# Nanobody mutations at an isomerase interface

The target is 5-carboxymethyl-2-hydroxymuconate Delta-isomerase from Flavobacterium.

Target sequence: MPHFIIDCSENVIRLKSADDIMQDVFNAALSTGLFDEAEIKVRINPFSYYNNGNSIKDFIHVFAYIMEGRNVEQKANLSKVIVSKLNRVLPEVPVISINIKDFEKASYFNKTMI

Starting nanobody, numbered sequentially: QVQLVESGGGLVQAGGSLRLACIASGRTSSIKAMAWFRQAPGKEREFVAAISWSSGSTYYGESVKGRFTISRDNAKNTVYLQMNRLKPEDTAVYFCAAGRISDIGGVEDRTYDFWGQGTQVTVSS

A model of the two together, with the target as the first chain:
Amino acid sequence: MPHFIIDCSENVIRLKSADDIMQDVFNAALSTGLFDEAEIKVRINPFSYYNNGNSIKDFIHVFAYIMEGRNVEQKANLSKVIVSKLNRVLPEVPVISINIKDFEKASYFNKTMI
Amino acid sequence: QVQLVESGGGLVQAGGSLRLACIASGRTSSIKAMAWFRQAPGKEREFVAAISWSSGSTYYGESVKGRFTISRDNAKNTVYLQMNRLKPEDTAVYFCAAGRISDIGGVEDRTYDFWGQGTQVTVSS
Repeated sequence: MPHFIIDCSENVIRLKSADDIMQDVFNAALSTGLFDEAEIKVRINPFSYYNNGNSIKDFIHVFAYIMEGRNVEQKANLSKVIVSKLNRVLPEVPVISINIKDFEKASYFNKTMI
Repeated sequence: QVQLVESGGGLVQAGGSLRLACIASGRTSSIKAMAWFRQAPGKEREFVAAISWSSGSTYYGESVKGRFTISRDNAKNTVYLQMNRLKPEDTAVYFCAAGRISDIGGVEDRTYDFWGQGTQVTVSS
């Protein structure tokens, strides 16, 4: 059930297609072994309007929402693997970052749990 | 609503092997992942290995990687832990766990919804 939401400047999807960027994040997340392949969800939001320190330099930010129960080392590795992959395939993007937030298991629900 | 029963524990000499089994019963269709944890005397419960019920994808704790193998038999609602090259440090009560979420990278107790009573593994030097 992990969700990886990619916000980026619109120019980023002109440098590399949206589908390829989503696949790169998908593959990076999968490579950590933390998630079942079928459970990984990735989507991308390109922004036409943004301000980065009073400039329009390109950016990528990944919001990673994962189920609680991973420790700090596992989360740190997930962050590193995703940002490293994005930097490798999009080295011209000057701002690349990620944050990880846990889903609270007790309040989480999906269709399979009905 | 899900019951888990472990078996296969016992006394073994260092360097030896054991195979644990855990049989699930009750509302087993709700199981999406199964795992093994262990607890040595005076220590906190430690993650050992997990397996996805549908895909068979596995995740291992660092202390057992390369020595232990988790596997499943969906037809028998059973998960196994093959433990090779056992060390005295592997001495613990081994617990089977099952979860309603296929989240094999979760290493904390709260990842799993159902728990067995445990089986003792003792490794003598």

Every structure and binding effect here comes from computation, not experiment.

## Around target Lys105

Problem: Binder Ile31 has no steady target contact, while Ile101 rests against target Met1, Lys105 and Tyr108. What is the predicted net effect on binding of Ile31→Arg + Ile101→Asn?

Solution: A net gain, making this candidate the current lead. Arg31 finds no steady partner, Asn101 only grazes the target, and binder Ser102 loses its hydrogen bond to target Asp36. These contacts do not explain the gain.

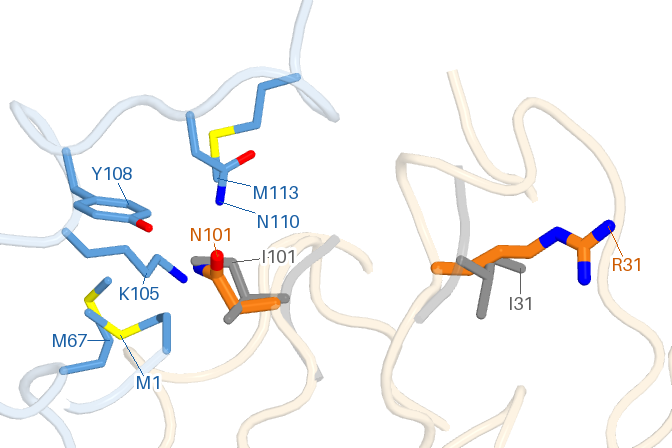
Ile31→Arg + Ile101→Asn, with old side chains gray, new ones orange, and target residues, including Met1, Lys105 and Tyr108, blue. The close-ups each come from a single predicted structure, whose polar contacts are dashed; the text counts only contacts that most of the models share.

Problem: Binder Ser54 brushes target Asp36, and binder Asp113 forms a salt bridge with target Lys105. True or false: Ser54→Tyr + Asp113→Asn is predicted to favor binding.

Solution: False; it is expected to disfavor binding, so the lead stays. Tyr54 makes no lasting contact, and Asn113 only skims Lys105. Losing the charge pair is a plausible cause, though Tyr54 may contribute.

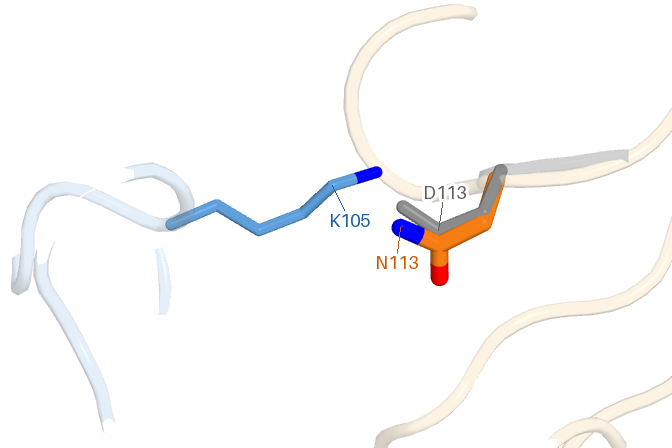
Asp113→Asn with target Lys105.

## Around target Gln74 and Gly69

Problem: Binder Tyr59, in CDR2, lies against target Gly33 and Leu34 and hydrogen-bonds to Gln74. Does Tyr59→Asp reduce the binder's predicted hold?

Solution: Yes, greatly, and the candidate is dropped. No reliable bound structure emerges. A short, charged side chain probably cannot replace the ring's packing and reach.

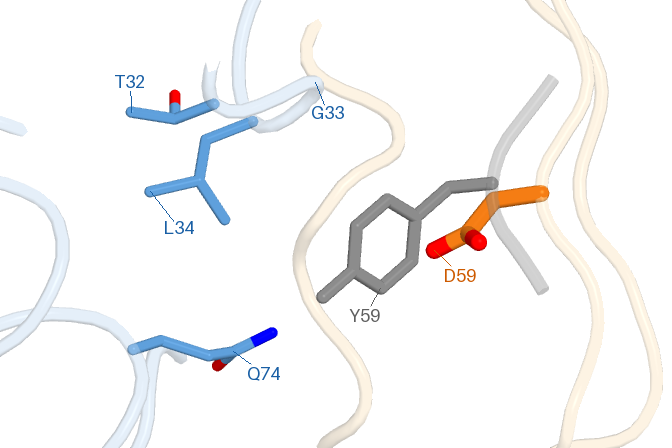
Tyr59→Asp with target Gly33, Leu34 and Gln74.

Problem: Binder Val107, in CDR3, shares a backbone hydrogen bond with target Gly69 and leans on Gln74. Is Val107→Ile predicted to strengthen binding?

Solution: No, it is probably neutral, and valine stays. Ile107 keeps both contacts and adds target Asn71, while binder Ser102 regains its bond to target Asp36. The backbone bond, available to either residue, may matter more than extra bulk.

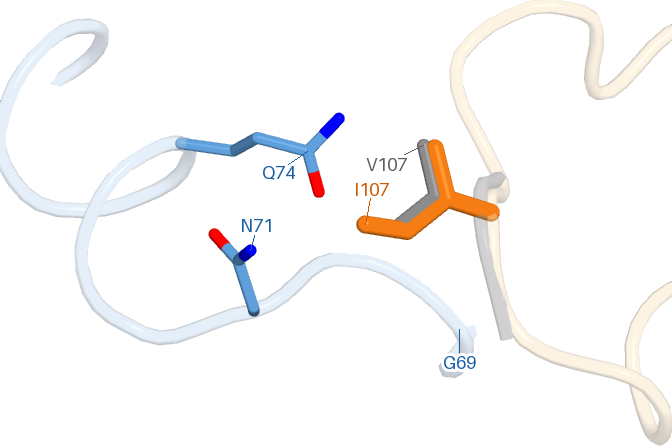
Val107→Ile with target Gly69, Asn71 and Gln74.

Problem: Binder Ser55 hydrogen-bonds to target Asp36, and binder Tyr59 meets target Gly33, Leu34 and Gln74. What net effect on binding is expected from Ser55→Asn + Tyr59→Leu?

Solution: A large loss, leaving the lead unchanged. The binder cannot be placed with confidence. Removing tyrosine is again a likely cause, but Asn55 cannot be cleared.

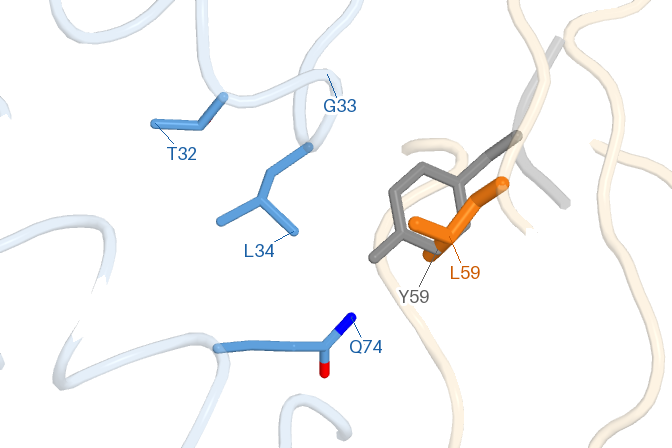
Tyr59→Leu with target Gly33, Leu34 and Gln74.

Problem: Binder Glu108 touches target Gly69, and their backbones share a hydrogen bond. True or false: Glu108→Leu would favor modelled binding.

Solution: False; predicted binding is about the same, so glutamate remains. Leu108 preserves both contacts and also reaches target Arg70. This position, too, seems to work mainly through its backbone.

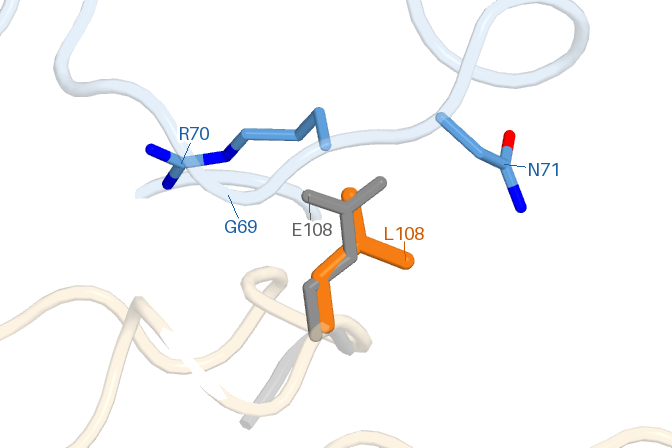
Glu108→Leu with target Gly69, Arg70 and Asn71.

## Target Arg70 and Lys105

Problem: Binder Asp103 sits against target Met67 and forms a salt bridge with Arg70. Binder Gly106 only grazes target Gly69 and Arg70. Does Asp103→Gln + Gly106→Ala loosen the predicted hold?

Solution: No, the modelled hold becomes firmer, and both mutations enter the current lead. Gln103 keeps the Met67 contact without the salt bridge, and Ala106 settles against Gly69. Binder Thr111 gains contact with target Glu68, while binder Arg110 loses a backbone hydrogen bond to target Lys105. Closer packing may outweigh the lost polar contacts, but neither mutation can be credited alone.

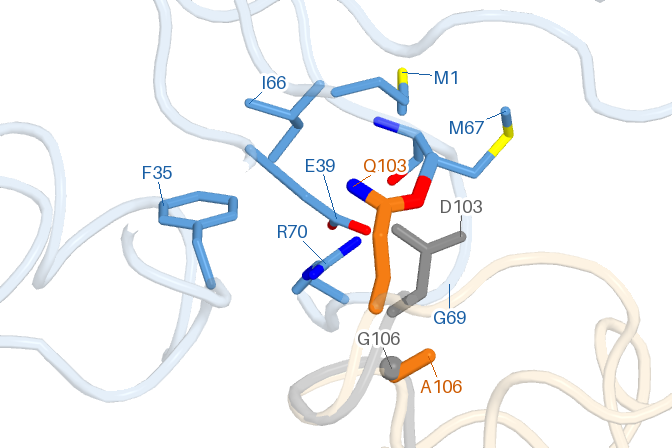
Asp103→Gln + Gly106→Ala with target residues including Met67, Gly69 and Arg70.

Problem: Binder Gly99, in CDR3, has no steady partner on the target. Is Gly99→Asp expected to strengthen binding?

Solution: Yes, and this candidate becomes the current lead. Asp99 forms a salt bridge with target Lys105, which already pairs with binder Asp113. A second carboxylate beside that positive charge probably explains the gain.

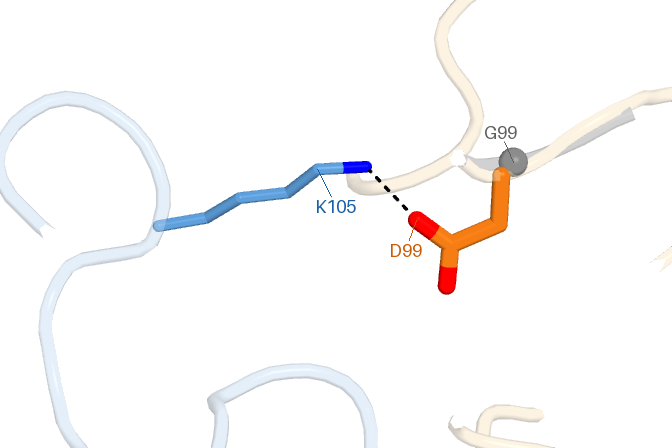
Gly99→Asp with target Lys105.

## The target loop from Gly33 to Asp36

Problem: Binder Ile104 rests on target Phe35, and binder Arg110 forms a salt bridge with target Glu68. What is the computed net effect on binding of Ile104→Tyr + Arg110→Asn?

Solution: A large loss, so neither is kept. Tyr104 spreads across the target loop and hydrogen-bonds to its backbone, but Asn110 has no steady contact. Binder Gly105 loses its backbone bond to target Leu34, and binder Lys32 and Ser102 release target Thr112 and Glu39, respectively. Both the ring's bulk and the missing salt bridge may be responsible.

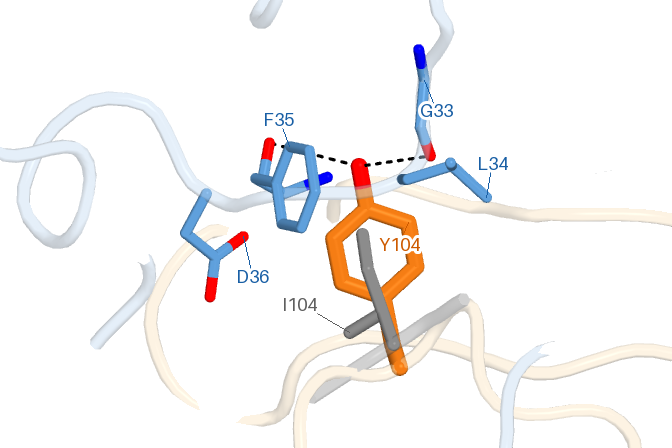
Ile104→Tyr with target Gly33, Leu34, Phe35 and Asp36.

Problem: Binder Ser55 hydrogen-bonds to target Asp36, and binder Arg110 pairs with target Glu68. True or false: Ser55→Arg + Arg110→Pro is expected to favor binding.

Solution: False; predicted binding is much weaker, and the lead stands. Arg55 forms salt bridges with target Asp36 and Glu37, but Pro110 lacks a steady partner and binder Lys32 loses its bond to target Thr112. The new charge pairs may not repay the lost one, and proline could also distort CDR3.

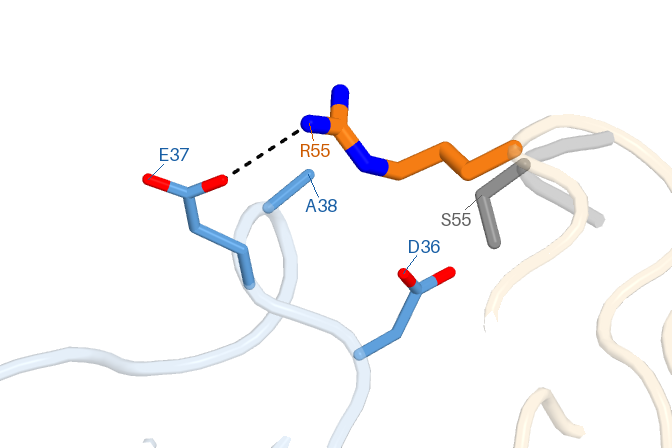
Ser55→Arg with target Asp36, Glu37 and Ala38.

Problem: In the current lead, Tyr59 still contacts target Gly33, Leu34 and Gln74. Does Tyr59→Asp reduce the computed hold in this background?

Solution: Yes, sharply, and tyrosine stays. Asp59 makes no lasting contact. Hydrogen bonds appear elsewhere, but those from binder Gln103 to target Arg70 and from binder Gly105 to target Leu34 vanish. The tyrosine may therefore also help seat CDR3.

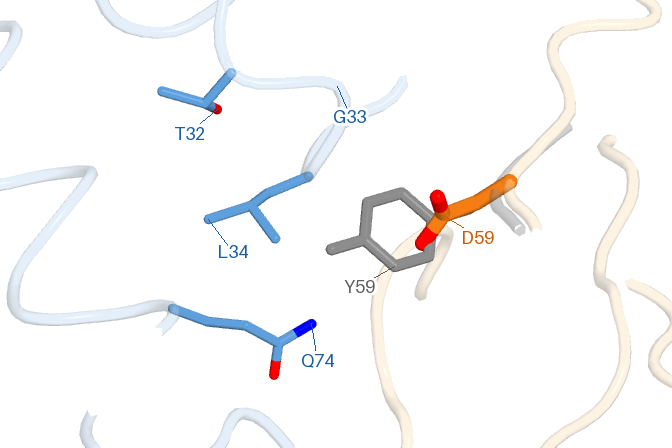
Tyr59→Asp with target Thr32, Gly33, Leu34 and Gln74.

Problem: Binder Ser52 hydrogen-bonds to target Asp36, and binder Ala106 touches target Gly69. Is Ser52→Lys + Ala106→Ile likely to strengthen modelled binding?

Solution: No, it is predicted to weaken it greatly, and the candidate is discarded. Without a dependable bound structure, no new contacts can be assigned. Either larger side chain might crowd the interface.

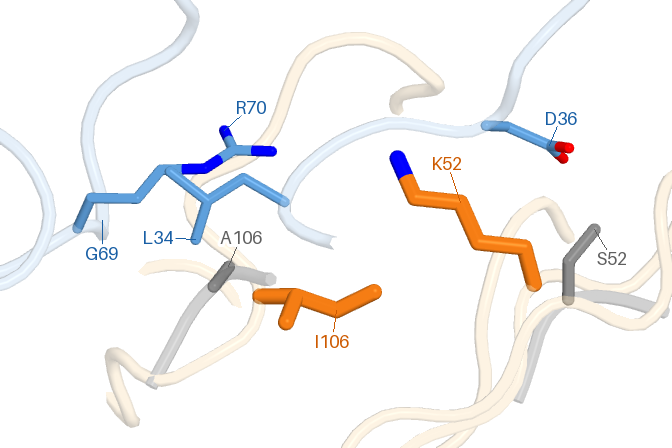
Ser52→Lys + Ala106→Ile laid onto the lead's pose, with target Leu34, Asp36, Gly69 and Arg70.

Problem: Binder Ile104 lies against target Phe35. What net change in binding is predicted for Ile104→Ala?

Solution: A large loss, so isoleucine is retained. Ala104 loses Phe35 and merely brushes target Leu34 and Asp36, while binder Ser102 leaves target Glu39. This single mutation suggests that hydrophobic packing against Phe35 matters.

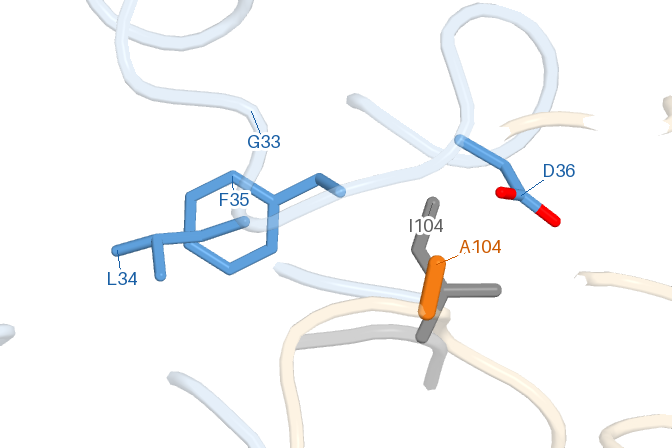
Ile104→Ala with target Leu34, Phe35 and Asp36.

## CDR3 across the target's loops

Problem: Binder Ala106 rests on target Gly69, and binder Asp113 pairs with target Lys105. True or false: Ala106→His + Asp113→Trp would favor predicted binding.

Solution: False; it is expected to disfavor binding strongly, and the lead is unchanged. His106 hydrogen-bonds to target Arg70, Lys105 and the Glu68 backbone, but Trp113 finds no steady partner. Binder Lys32, Ser102 and Gln103 also lose contacts. Crowding by histidine, the lost salt bridge, or both could explain this.

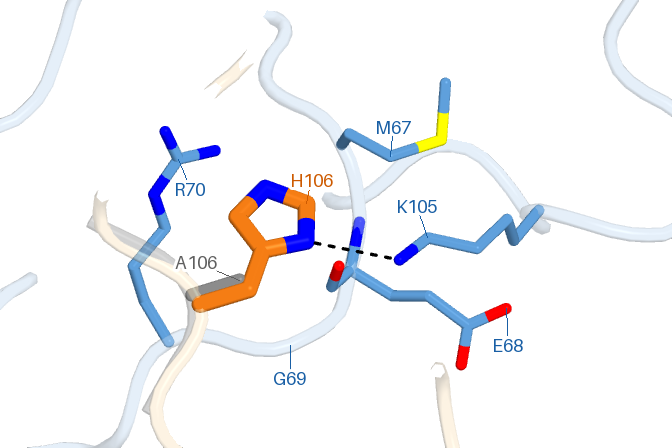
Ala106→His with target Met67, Glu68, Gly69, Arg70 and Lys105.

Problem: Binder Thr111 touches target Glu68, and its backbone hydrogen-bonds to target Lys105. Does Thr111→Gln reduce the expected hold?

Solution: Yes, by a wide margin, so threonine stays. Gln111 keeps both contacts and reaches target Gly69, which binder Ala106 no longer packs against. Binder Ser102 trades target Glu39 for Asp36. Glutamine may displace Ala106, though these modest shifts hardly explain so large a loss.

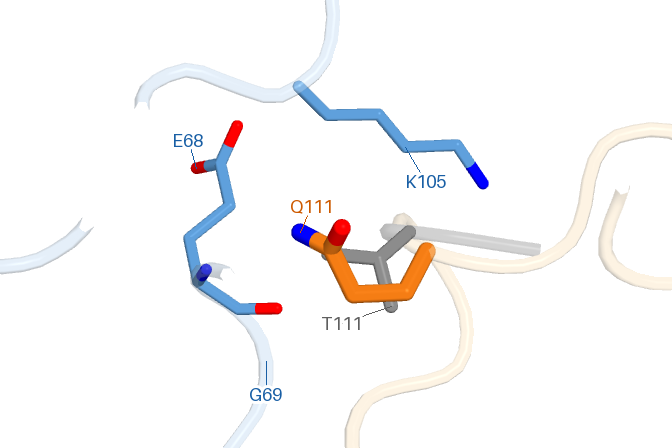
Thr111→Gln with target Glu68, Gly69 and Lys105.

Problem: Binder Ile104 meets target Phe35, while the backbone of binder Gly105 hydrogen-bonds to target Leu34 and Gln74. Is Ile104→Phe + Gly105→Leu predicted to strengthen binding?

Solution: No, modelled binding weakens, and neither is kept. Phe104 spans target Leu34 to Asp36, and Leu105 retains the Gln74 bond but loses the one to Leu34. Binder Ser52 and Ser55 lose their bonds to Asp36, and binder Glu108 approaches the like-charged target Glu68. The added bulk probably shifts the binder.

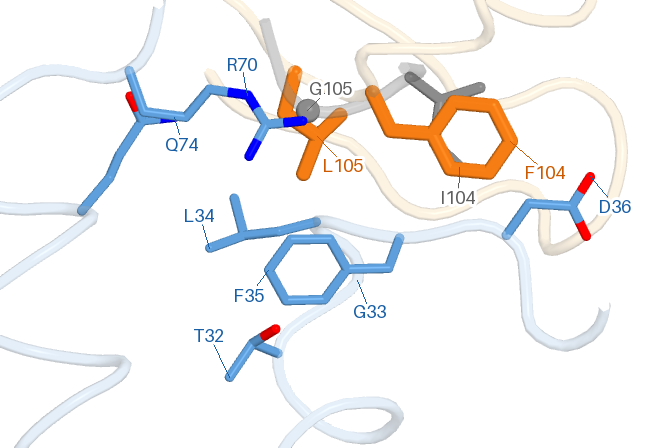
Ile104→Phe + Gly105→Leu with target Leu34, Phe35, Asp36, Arg70 and Gln74.

## The whole interface

The best design carries Ile31→Arg + Gly99→Asp + Ile101→Asn + Asp103→Gln + Gly106→Ala. It is predicted to bind far better than the starting nanobody, with a confidently modelled interface.

Final sequence: QVQLVESGGGLVQAGGSLRLACIASGRTSSRKAMAWFRQAPGKEREFVAAISWSSGSTYYGESVKGRFTISRDNAKNTVYLQMNRLKPEDTAVYFCAADRNSQIGAVEDRTYDFWGQGTQVTVSS

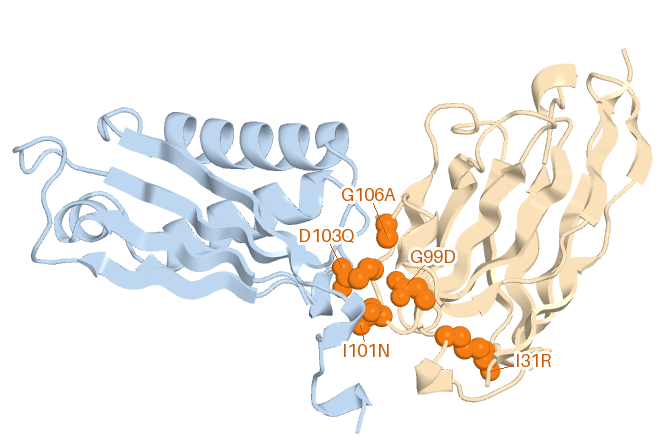
The final complex, with the target pale blue, the binder pale orange and the mutated side chains as orange spheres.

The predictions favor acidic binder residues at 99 and 113 around target Lys105, and binder Arg110 opposite target Glu68, although only Asp99 is tested alone. They favor binder Tyr59 against target Gly33, Leu34 and Gln74, hydrophobic Ile104 against target Phe35, and compact Thr111 beside target Glu68.

Paired mutations suggest keeping small residues elsewhere in the binder: serines at 52 and 55 for target Asp36, glycine at 105 and alanine at 106. Binder positions 107 and 108 hold target Gly69 through their backbones and tolerate the substitutions tried.

The predictions argue against shrinking Tyr59 or Ile104, giving up the salt bridges to Lys105 or Glu68, and placing bulky replacements at binder positions 104 to 106, even when they create new contacts.